ZapA is a bacterial cell division protein that associates with FtsZ. The site addressed here was mostly helical, with a hydrophobic patch beside a short loop and a charged stretch further along.

Target sequence: MAQVTVTIDGKAYRMACEEGQEDHLTDLAARFDQYVSHLKGQFGEIGDLRLTVMAAIMVTDELSEVDRRLKALETEVDGLKRARDAAVAEQADAEEALASALTEVTTQIQGLAARIVNRPTPPAQPAHPTAHPPAHPR

Starting minibinder, 90 residues: SPFFESDEEVRAQIEFFRDMFRFIRGGDDDGYFSDEDRLRLLRLLLRMMRNFFQNNPDFSDFFRDDDELFMSFFFLYLSIRRLLRRLEQQ

Computed backbone of the complex, before any changes:
């Protein structure tokens, strides 16, 4: 068990702590003392109990604001993830549509080539339609 | 009691600061102040509140004895400070 002494509003406080926590507790006390000093600058000598309660409320208010900003940022991240997923899905759909169109064109070209090889006839012959899944685009 | 008149005077001053804050804050549909103007006015309001508290020893002594009234002033201060910080952070 280690011990640390911190100073708040010019008063010393001795605290027991786990070994290795001394610097952390000193930093916390110094940060809290900044709120105390600020409040003394604004309100003067108002009594130790009032000053302490006000400093605690001010810290709690800032914690609440940090929590609000954290939740807003989490919402923004979720929105960006959804937008990314939608864009990936749209790209996959576009790639599938292109592959289907190229397959249809390839089949029509192969059909036309087979007709040319087997028959020297003028172009009035009907083209072989391509079998295809649901919608003709366009 | 003569202290009722002093208490009412302090309450009126706190309500004056509260009314100023409501006016500066406004409604979203108002559009009366730009955010830059709100920043300047909120900083001025905090300065006026600090000067009121520090330059009127009779009021400082009165607040020492009336926790409800003092906490009312402090919560107004926190509300103004919160809006000011949100505007500064954009």
């Amino acid at each position: 068990m280690a011990q640390v002494t911190v100073t708040i509003d010019g008063k010393a406080y001795r605290m027991a702590c786990e070994e290795g926590q001394e610097d952390h507790l000193t930093d916390l006390a110094a940060r809290f003392d900044q709120y105390v000093s600020h409040l003394k600058g604004q309100f003067g000598e108002i009594g130790d109990l009032r000053l302490t309660v006000m400093a605690a409320i001010m810290v709690t208010d800032e914690l609440s604001e940090v929590d609000r900003r954290l939740k807003a940022l989490e919402t923004e991240v979720d929105g960006l993830k959804r937008a990314r997923d939608a864009a990936v899905a749209e790209q996959a759909d576009a790639e599938e549509a292109l592959a289907s169109a190229l397959t249809e064109v390839t089949t029509q070209i192969q059909g036309l080539a087979a007709r040319i090889v087997n028959r020297p006839t003028p172009p009035a012959q009907p083209a072989h339609p391509t079998a295809h899944p649901p919608a003709h685009p366009r | 009691s003569p202290f009722f008149e002093s208490d009412e005077e302090v309450r009126a001053q706190i309500e004056f600061f509260r009314d100023m804050f409501r006016f500066i804050r406004g409604g979203d549909d108002d559009g009366y102040f730009s955010d830059e103007d709100r920043l300047r006015l909120l900083r001025l309001l905090l300065r006026m509140m600090r000067n009121f508290f520090q330059n009127n020893p009779d009021f400082s002594d009165f607040f020492r004895d009336d926790d409800e009234l003092f906490m009312s002033f402090f919560f107004l201060y926190l509300s103004i400070r919160r809006l000011l910080r949100r505007l500064e952070q954009q």

All structures and effects on binding described here came from computational prediction, and none was measured in a laboratory.

Target residues F43, I46, V53, M54, I57 and M58 formed the hydrophobic patch, with R50 at its edge, while D61, E62, E65, R68 and R69 made up the charged stretch. The binder laid its fourth helix along both, presenting aromatic side chains to the patch and arginines to the charges. Its second and third helices met the region around the target's loop. Each round applied swaps to the incumbent, the best design up to that point.

## Round 1

F74M/R85D had a strongly negative predicted effect, and the starting design remained the incumbent. In the binder's fourth helix, F74 had rested against target F43, M54 and I57, and R85 had formed a salt bridge with target E62. The variant could not be placed reliably. Losing a central ring while setting an acid near E62 may have been too costly, but the two contributions could not be separated.

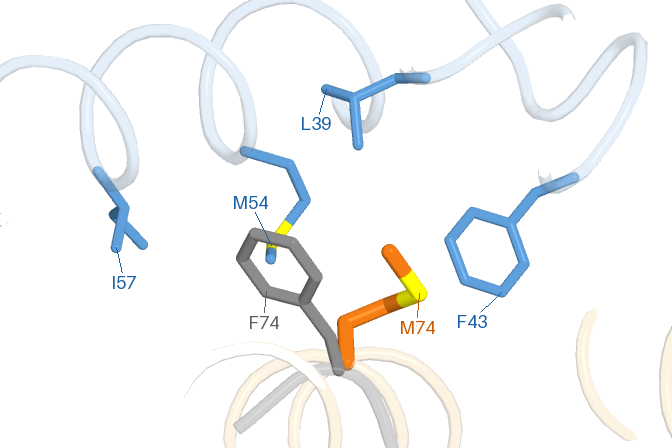
Binder swap F74M, with the old side chain in gray, the new one in orange, and target L39, F43, M54 and I57 in blue. Only one of the repeated predictions is pictured each time, with dashes for its possible hydrogen bonds; the text goes by what most predictions agree on, which may be fewer bonds.

## Round 2

The predicted effect of D66E/F75Y/L78N/Q89A was negative, and the swaps were dropped. Binder F75 had leaned on target I57, L78 had grazed I57 and M58, and Q89 had hydrogen-bonded to R69. The binder's loop residue D66 had no stable partner. No dependable binding geometry emerged, so added polarity beside the hydrophobic patch was only a possible cause.

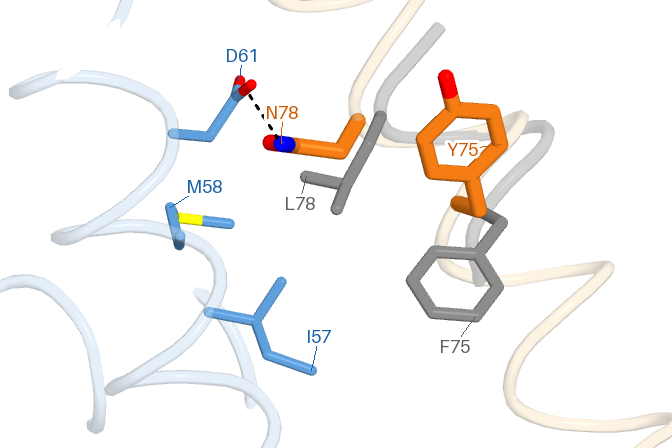
Binder swaps L78N/F75Y with target I57, M58 and D61.

## Round 3

Y77H/R85E was predicted to be neutral and was not kept. Binder H77 still touched target F43 but lacked the tyrosine's hydrogen bond to H38 and its contact with Q42. Binder E85 faced the like charge of target E62, and binder R81 also lost its bridge to that residue. New packing of binder F74, L78 and R82 against target M58, D61 and E65, respectively, may have compensated.

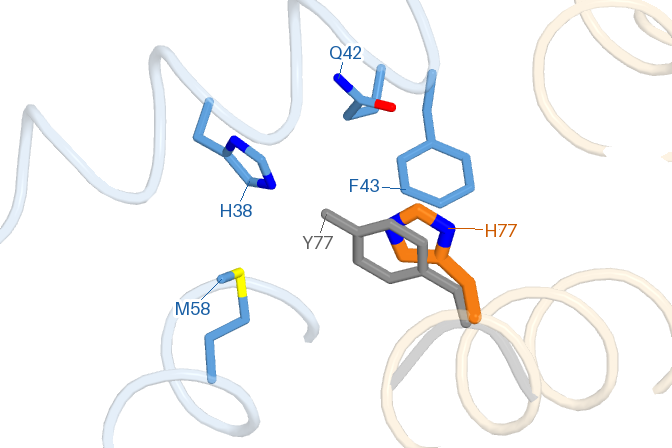
Binder swap Y77H with target H38, Q42, F43 and M58.

## Round 4

For D66E/F70H/F73D/R86Q, the predicted effect was strongly negative, and the incumbent stood. Binder F70 had covered target F43, I46, R50 and M54, F73 had also met F43, and R86 had paired with E65. The variant's position was uncertain. Histidine and aspartate plausibly made poor covers for a nonpolar surface, since burying polar groups costs them their hydration, though neither swap was tested alone.

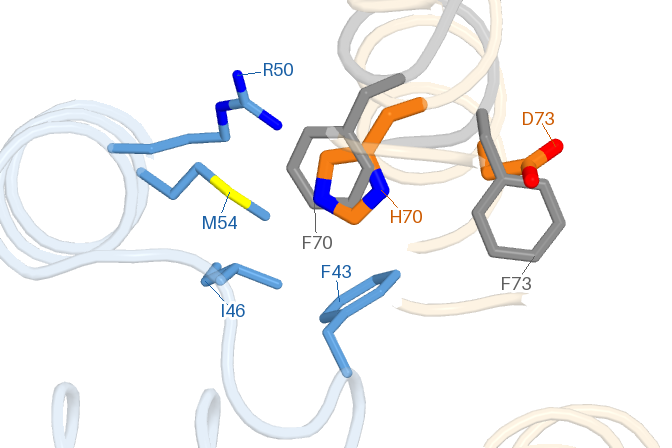
Binder swaps F70H/F73D with target F43, I46, R50 and M54.

## Round 5

D66F/F74M left the prediction essentially unchanged and was not adopted. Binder M74 held on to target F43 and M54 but not I57, while F66 reached from the binder's loop to target L49, R50 and V53. Binder D67 lost its bridge to target R50, and F70 its contact with F43. Methionine was thus tolerable at position 74 in this setting, perhaps helped by the new loop packing.

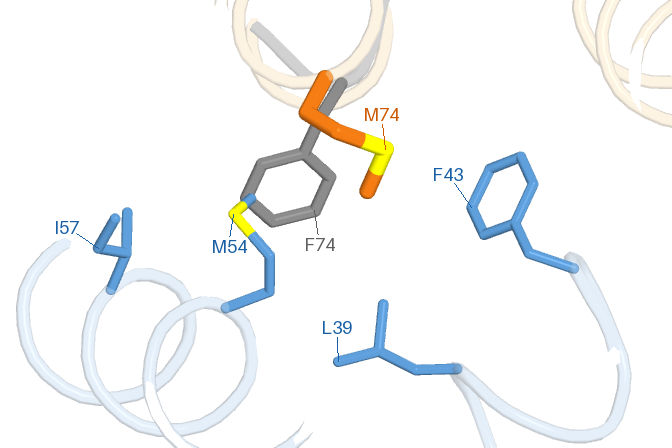
Binder swap F74M with target L39, F43, M54 and I57.

## Round 6

D65P/F74N produced a large negative predicted effect and was discarded. Binder D65, in the third helix, had made no lasting contact, whereas F74 had sat among target F43, M54 and I57. No reliable complex was obtained. A small polar amide probably suited that hydrophobic spot poorly, although proline could also have distorted the third helix.

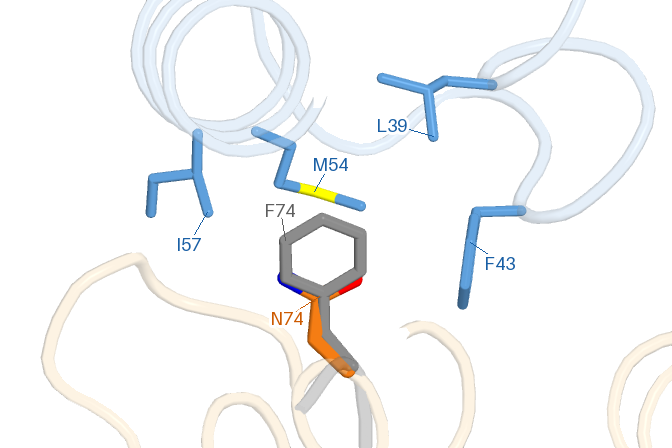
Binder swap F74N, overlaid on the earlier design's pose, with target L39, F43, M54 and I57.

## Round 7

With F75E/R86Q, the predicted effect was strongly negative, so neither swap was retained. Binder F75 had contacted target I57, and R86 had bridged to E65 while lying near the like-charged R68. The new contacts could not be determined. A carboxylate beside isoleucine, the removal of a salt bridge, or both could have been responsible.

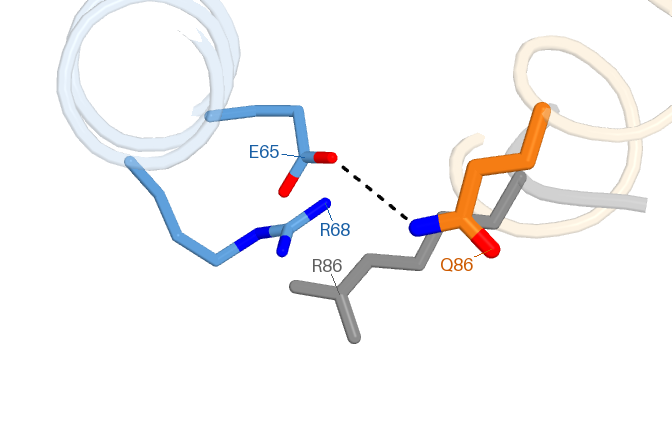
Binder swap R86Q with target E65 and R68.

## Round 8

F75E/L78F was rejected for a strongly negative predicted effect. Both binder positions had faced target I57, with L78 only brushing it and M58, and the variant had no trustworthy placement. A second poor result with glutamate at position 75 suggested that charge was unwelcome there, but crowding by the larger F78 could not be excluded.

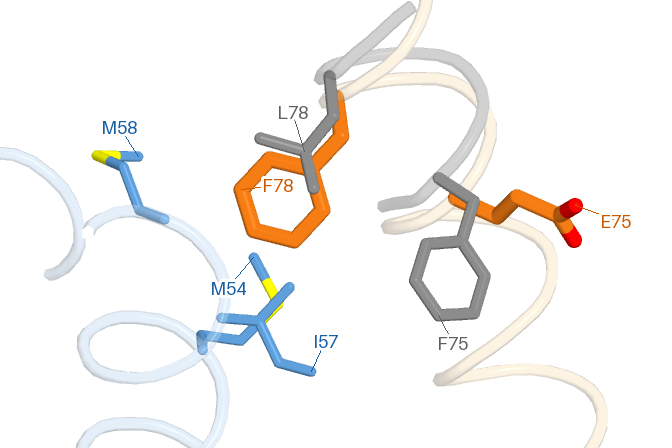
Binder swaps L78F/F75E with target M54, I57 and M58.

## Round 9

The predicted effect of F70V/F74M/L78K/R86I was strongly negative, leaving the incumbent in place. The swaps removed the binder rings that had flanked target M54, put a lysine where leucine had skimmed target I57 and M58, and took away the charge paired with target E65. Thinner hydrophobic cover was a reasonable explanation, though no dependable structure was available to support it.

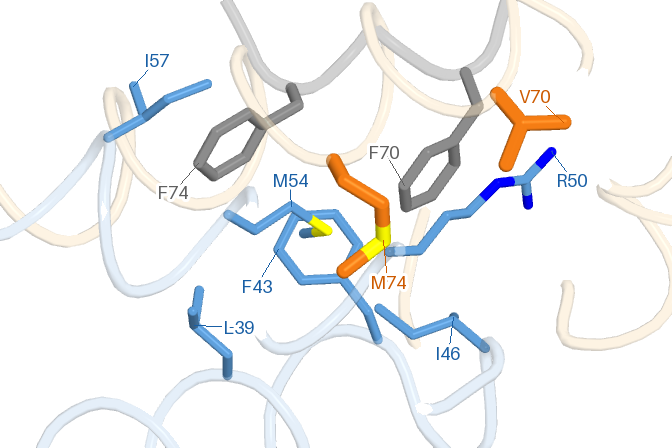
Binder swaps F74M/F70V, overlaid on the earlier design's pose, with target F43, I46, R50, M54 and I57.

## Round 10

D30S/D61R had a neutral predicted effect and was not carried forward. These binder positions, in the first and third helices, made no persistent contact with ZapA before or after. The shift toward positive charge apparently mattered little away from the contact surface.

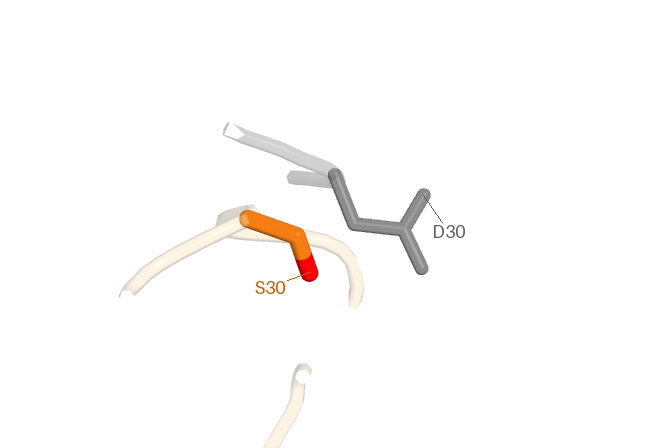
Binder swap D30S, with no target residue near enough to be drawn.

## Round 11

Q54N/D66E/M71L/R85I gave a negative predicted effect and was set aside. Binder Q54, in the second helix, had hydrogen-bonded to the backbone of target G41 and Q42. Binder M71 had lightly touched target I57, and R85 had paired with E62. The variant could not be positioned with confidence. The shorter asparagine may have fallen short of the backbone, but the other swaps could also have contributed.

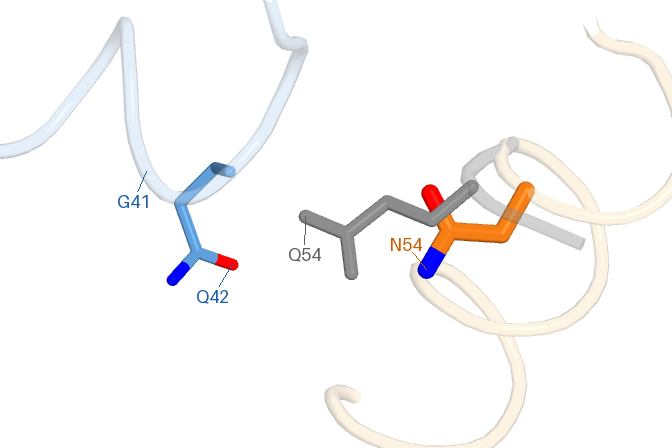
Binder swap Q54N with target G41 and Q42.

## Round 12

For R50S/F75V, the predicted effect was negligible, and the incumbent was retained. In the binder's second helix, R50 had only skirted target G41 and Q42, whereas S50 nestled against Q42 and hydrogen-bonded to its backbone. Binder V75 no longer held target I57. That contact appeared dispensable here, hinting that the earlier F75E variants had suffered from more than the loss of a ring.

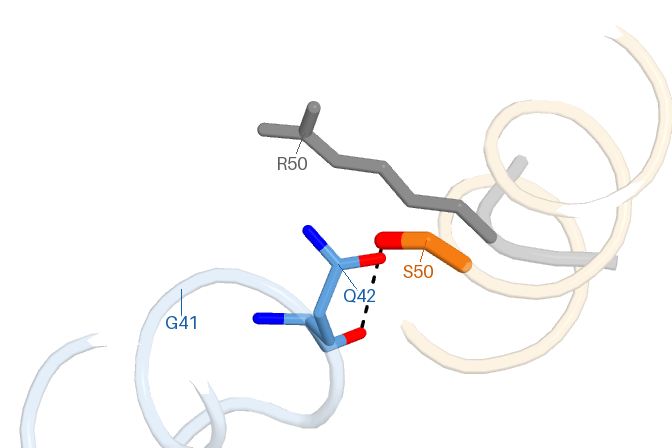
Binder swap R50S with target G41 and Q42.

## Round 13

F53I/F63L/D66N/D67E made no appreciable predicted difference and was not kept. Binder I53 still met target F43, E67 preserved the salt bridge to target R50, and N66 remained unengaged. Binder L63 lost the backbone hydrogen bond to target R50, and Q54 lost its bond to G41. Conserving hydrophobicity at position 53 and negative charge at 67 seemed enough to maintain their roles.

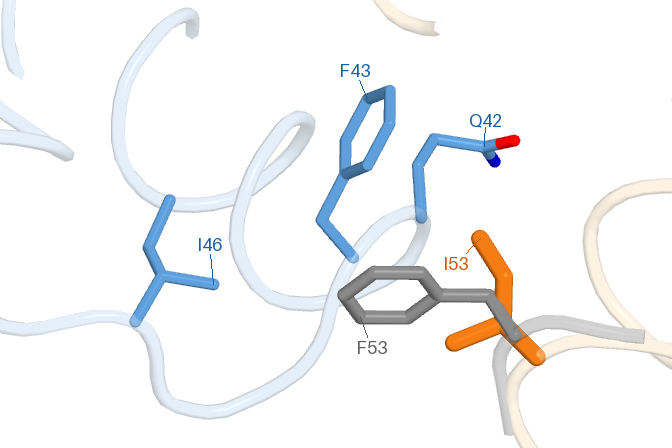
Binder swap F53I with target Q42, F43 and I46.

## Round 14

Y77W/Q89R had a positive predicted effect, and this variant became the incumbent. Binder W77 gave up the tyrosine's hydrogen bond to target H38 but spread across H38, L39, Q42, F43 and M58. Near the binder's C-terminus, R89 traded a hydrogen bond to target R69 for packing against it, despite their like charges. Binder F74 and L78 gained contacts with target M58 and D61, respectively. The broad indole ring seemed the likelier source of the gain, although it was not tested alone in this round.

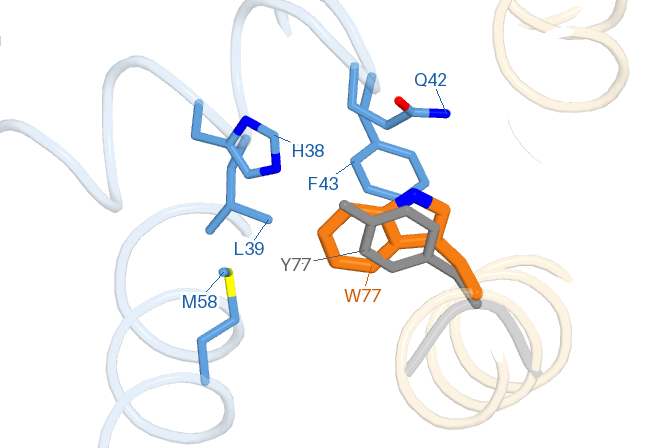
Binder swap Y77W with target H38, L39, Q42, F43 and M58.

## Round 15

The predicted effect of F70M/R89Q was neutral, so the incumbent kept F70 and R89. Binder M70 retained target F43 and I46 but lost R50 and M54, with binder M71 taking up contact with M54. Binder Q89 recovered its hydrogen bond to target R69. Because this variant reversed the swap at position 89 without evident cost, it supported W77 as the source of the previous gain.

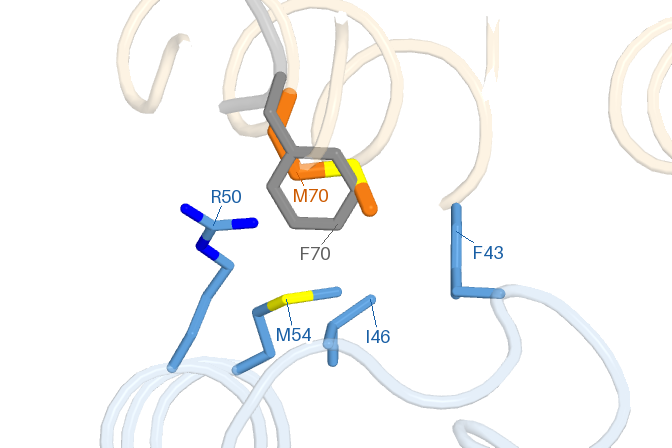
Binder swap F70M with target F43, I46, R50 and M54.

## Round 16

R81H/R85Q yielded a positive predicted effect, and both swaps joined the incumbent. The two fourth-helix arginines had each bridged to target E62. Binder H81 instead lay against target H38 and M58, Q85 had no stable partner, and R82 picked up a bridge to target E62 and packing against E65. A compact ring may have suited the edge of the patch while a less crowded set of arginines still served the acids, but the credit could not be divided.

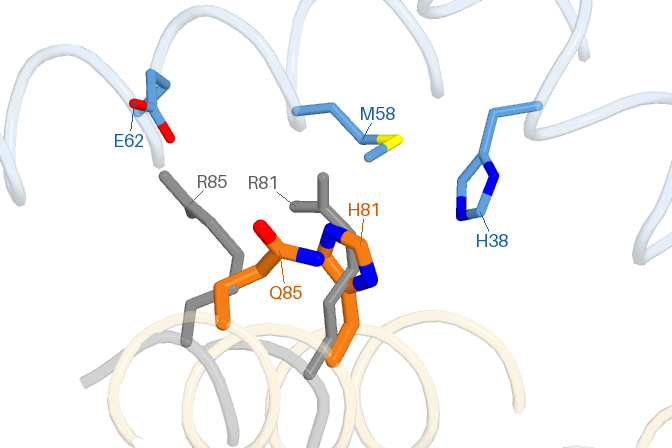
Binder swaps R81H/R85Q with target H38, M58 and E62.

## Round 17

For Y32R/S60R/R64L/M71W, the predicted effect was positive, and all four swaps were adopted. In the binder's third helix, R60 hydrogen-bonded to the backbone of target F43 and E45, which serine had not reached. Binder L64 kept the backbone bond to target R50 and added packing against I46 and R50, although binder F63 lost its own bond there. Binder W71 covered target V53 and M54, where methionine had merely grazed I57. Binder loop position 32 stayed out of contact. Wider hydrophobic cover and a hold on the target's loop plausibly helped, but no swap was isolated.

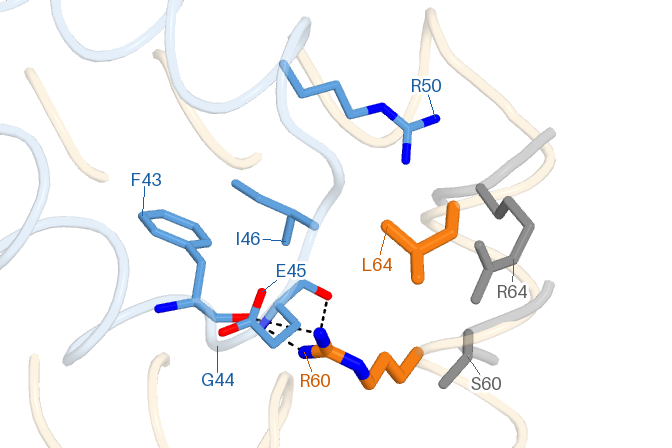
Binder swaps R64L/S60R with target F43, G44, E45, I46 and R50.

## Final design

The best design came from round 17 and carried Y32R/S60R/R64L/M71W/Y77W/R81H/R85Q/Q89R. Its predicted binding was far better than that of the starting design, and its interface was modelled with confidence.

Final sequence: SPFFESDEEVRAQIEFFRDMFRFIRGGDDDGRFSDEDRLRLLRLLLRMMRNFFQNNPDFRDFFLDDDELFWSFFFLWLSIHRLLQRLERQ

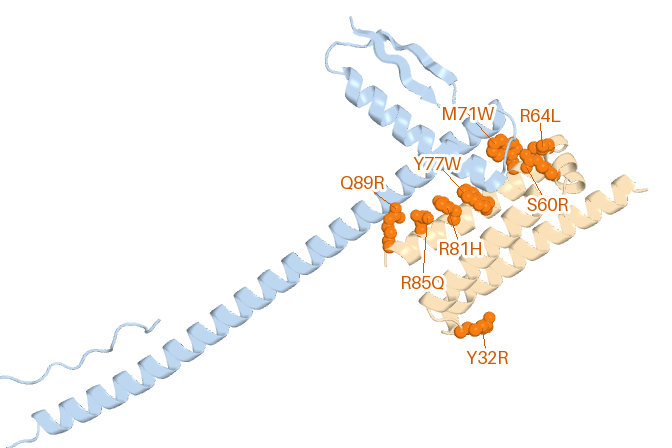
The final complex, with ZapA in pale blue, the binder in pale orange, and side chains that differ from the start as orange spheres.

## What the predictions favored

The predictions favored broad hydrophobic cover of the target from F43 to M58, supplied by binder F53, F70, F73, F74 and W77 and extended by L64 and W71. Tryptophan at position 77 had the best individual support. Isoleucine at 53, methionine at 70 or 74, and valine at 75 were each tolerated in particular combinations.

Around this core, the favored binder had long polar side chains, Q54 and R60, reaching the target backbone at and beside the loop. It also placed an acid at position 67 against target R50, and arginines at 82 and 86 against target D61, E62 and E65. The salt bridges from binder positions 81 and 85 were expendable, with histidine and glutamine preferred as a pair, and position 89 accepted glutamine or arginine.

The predictions disfavored variants with polar or charged side chains at binder positions 70, 73, 74, 75 or 78. Those swaps always came with others, but together they argued for keeping this face of the helix nonpolar.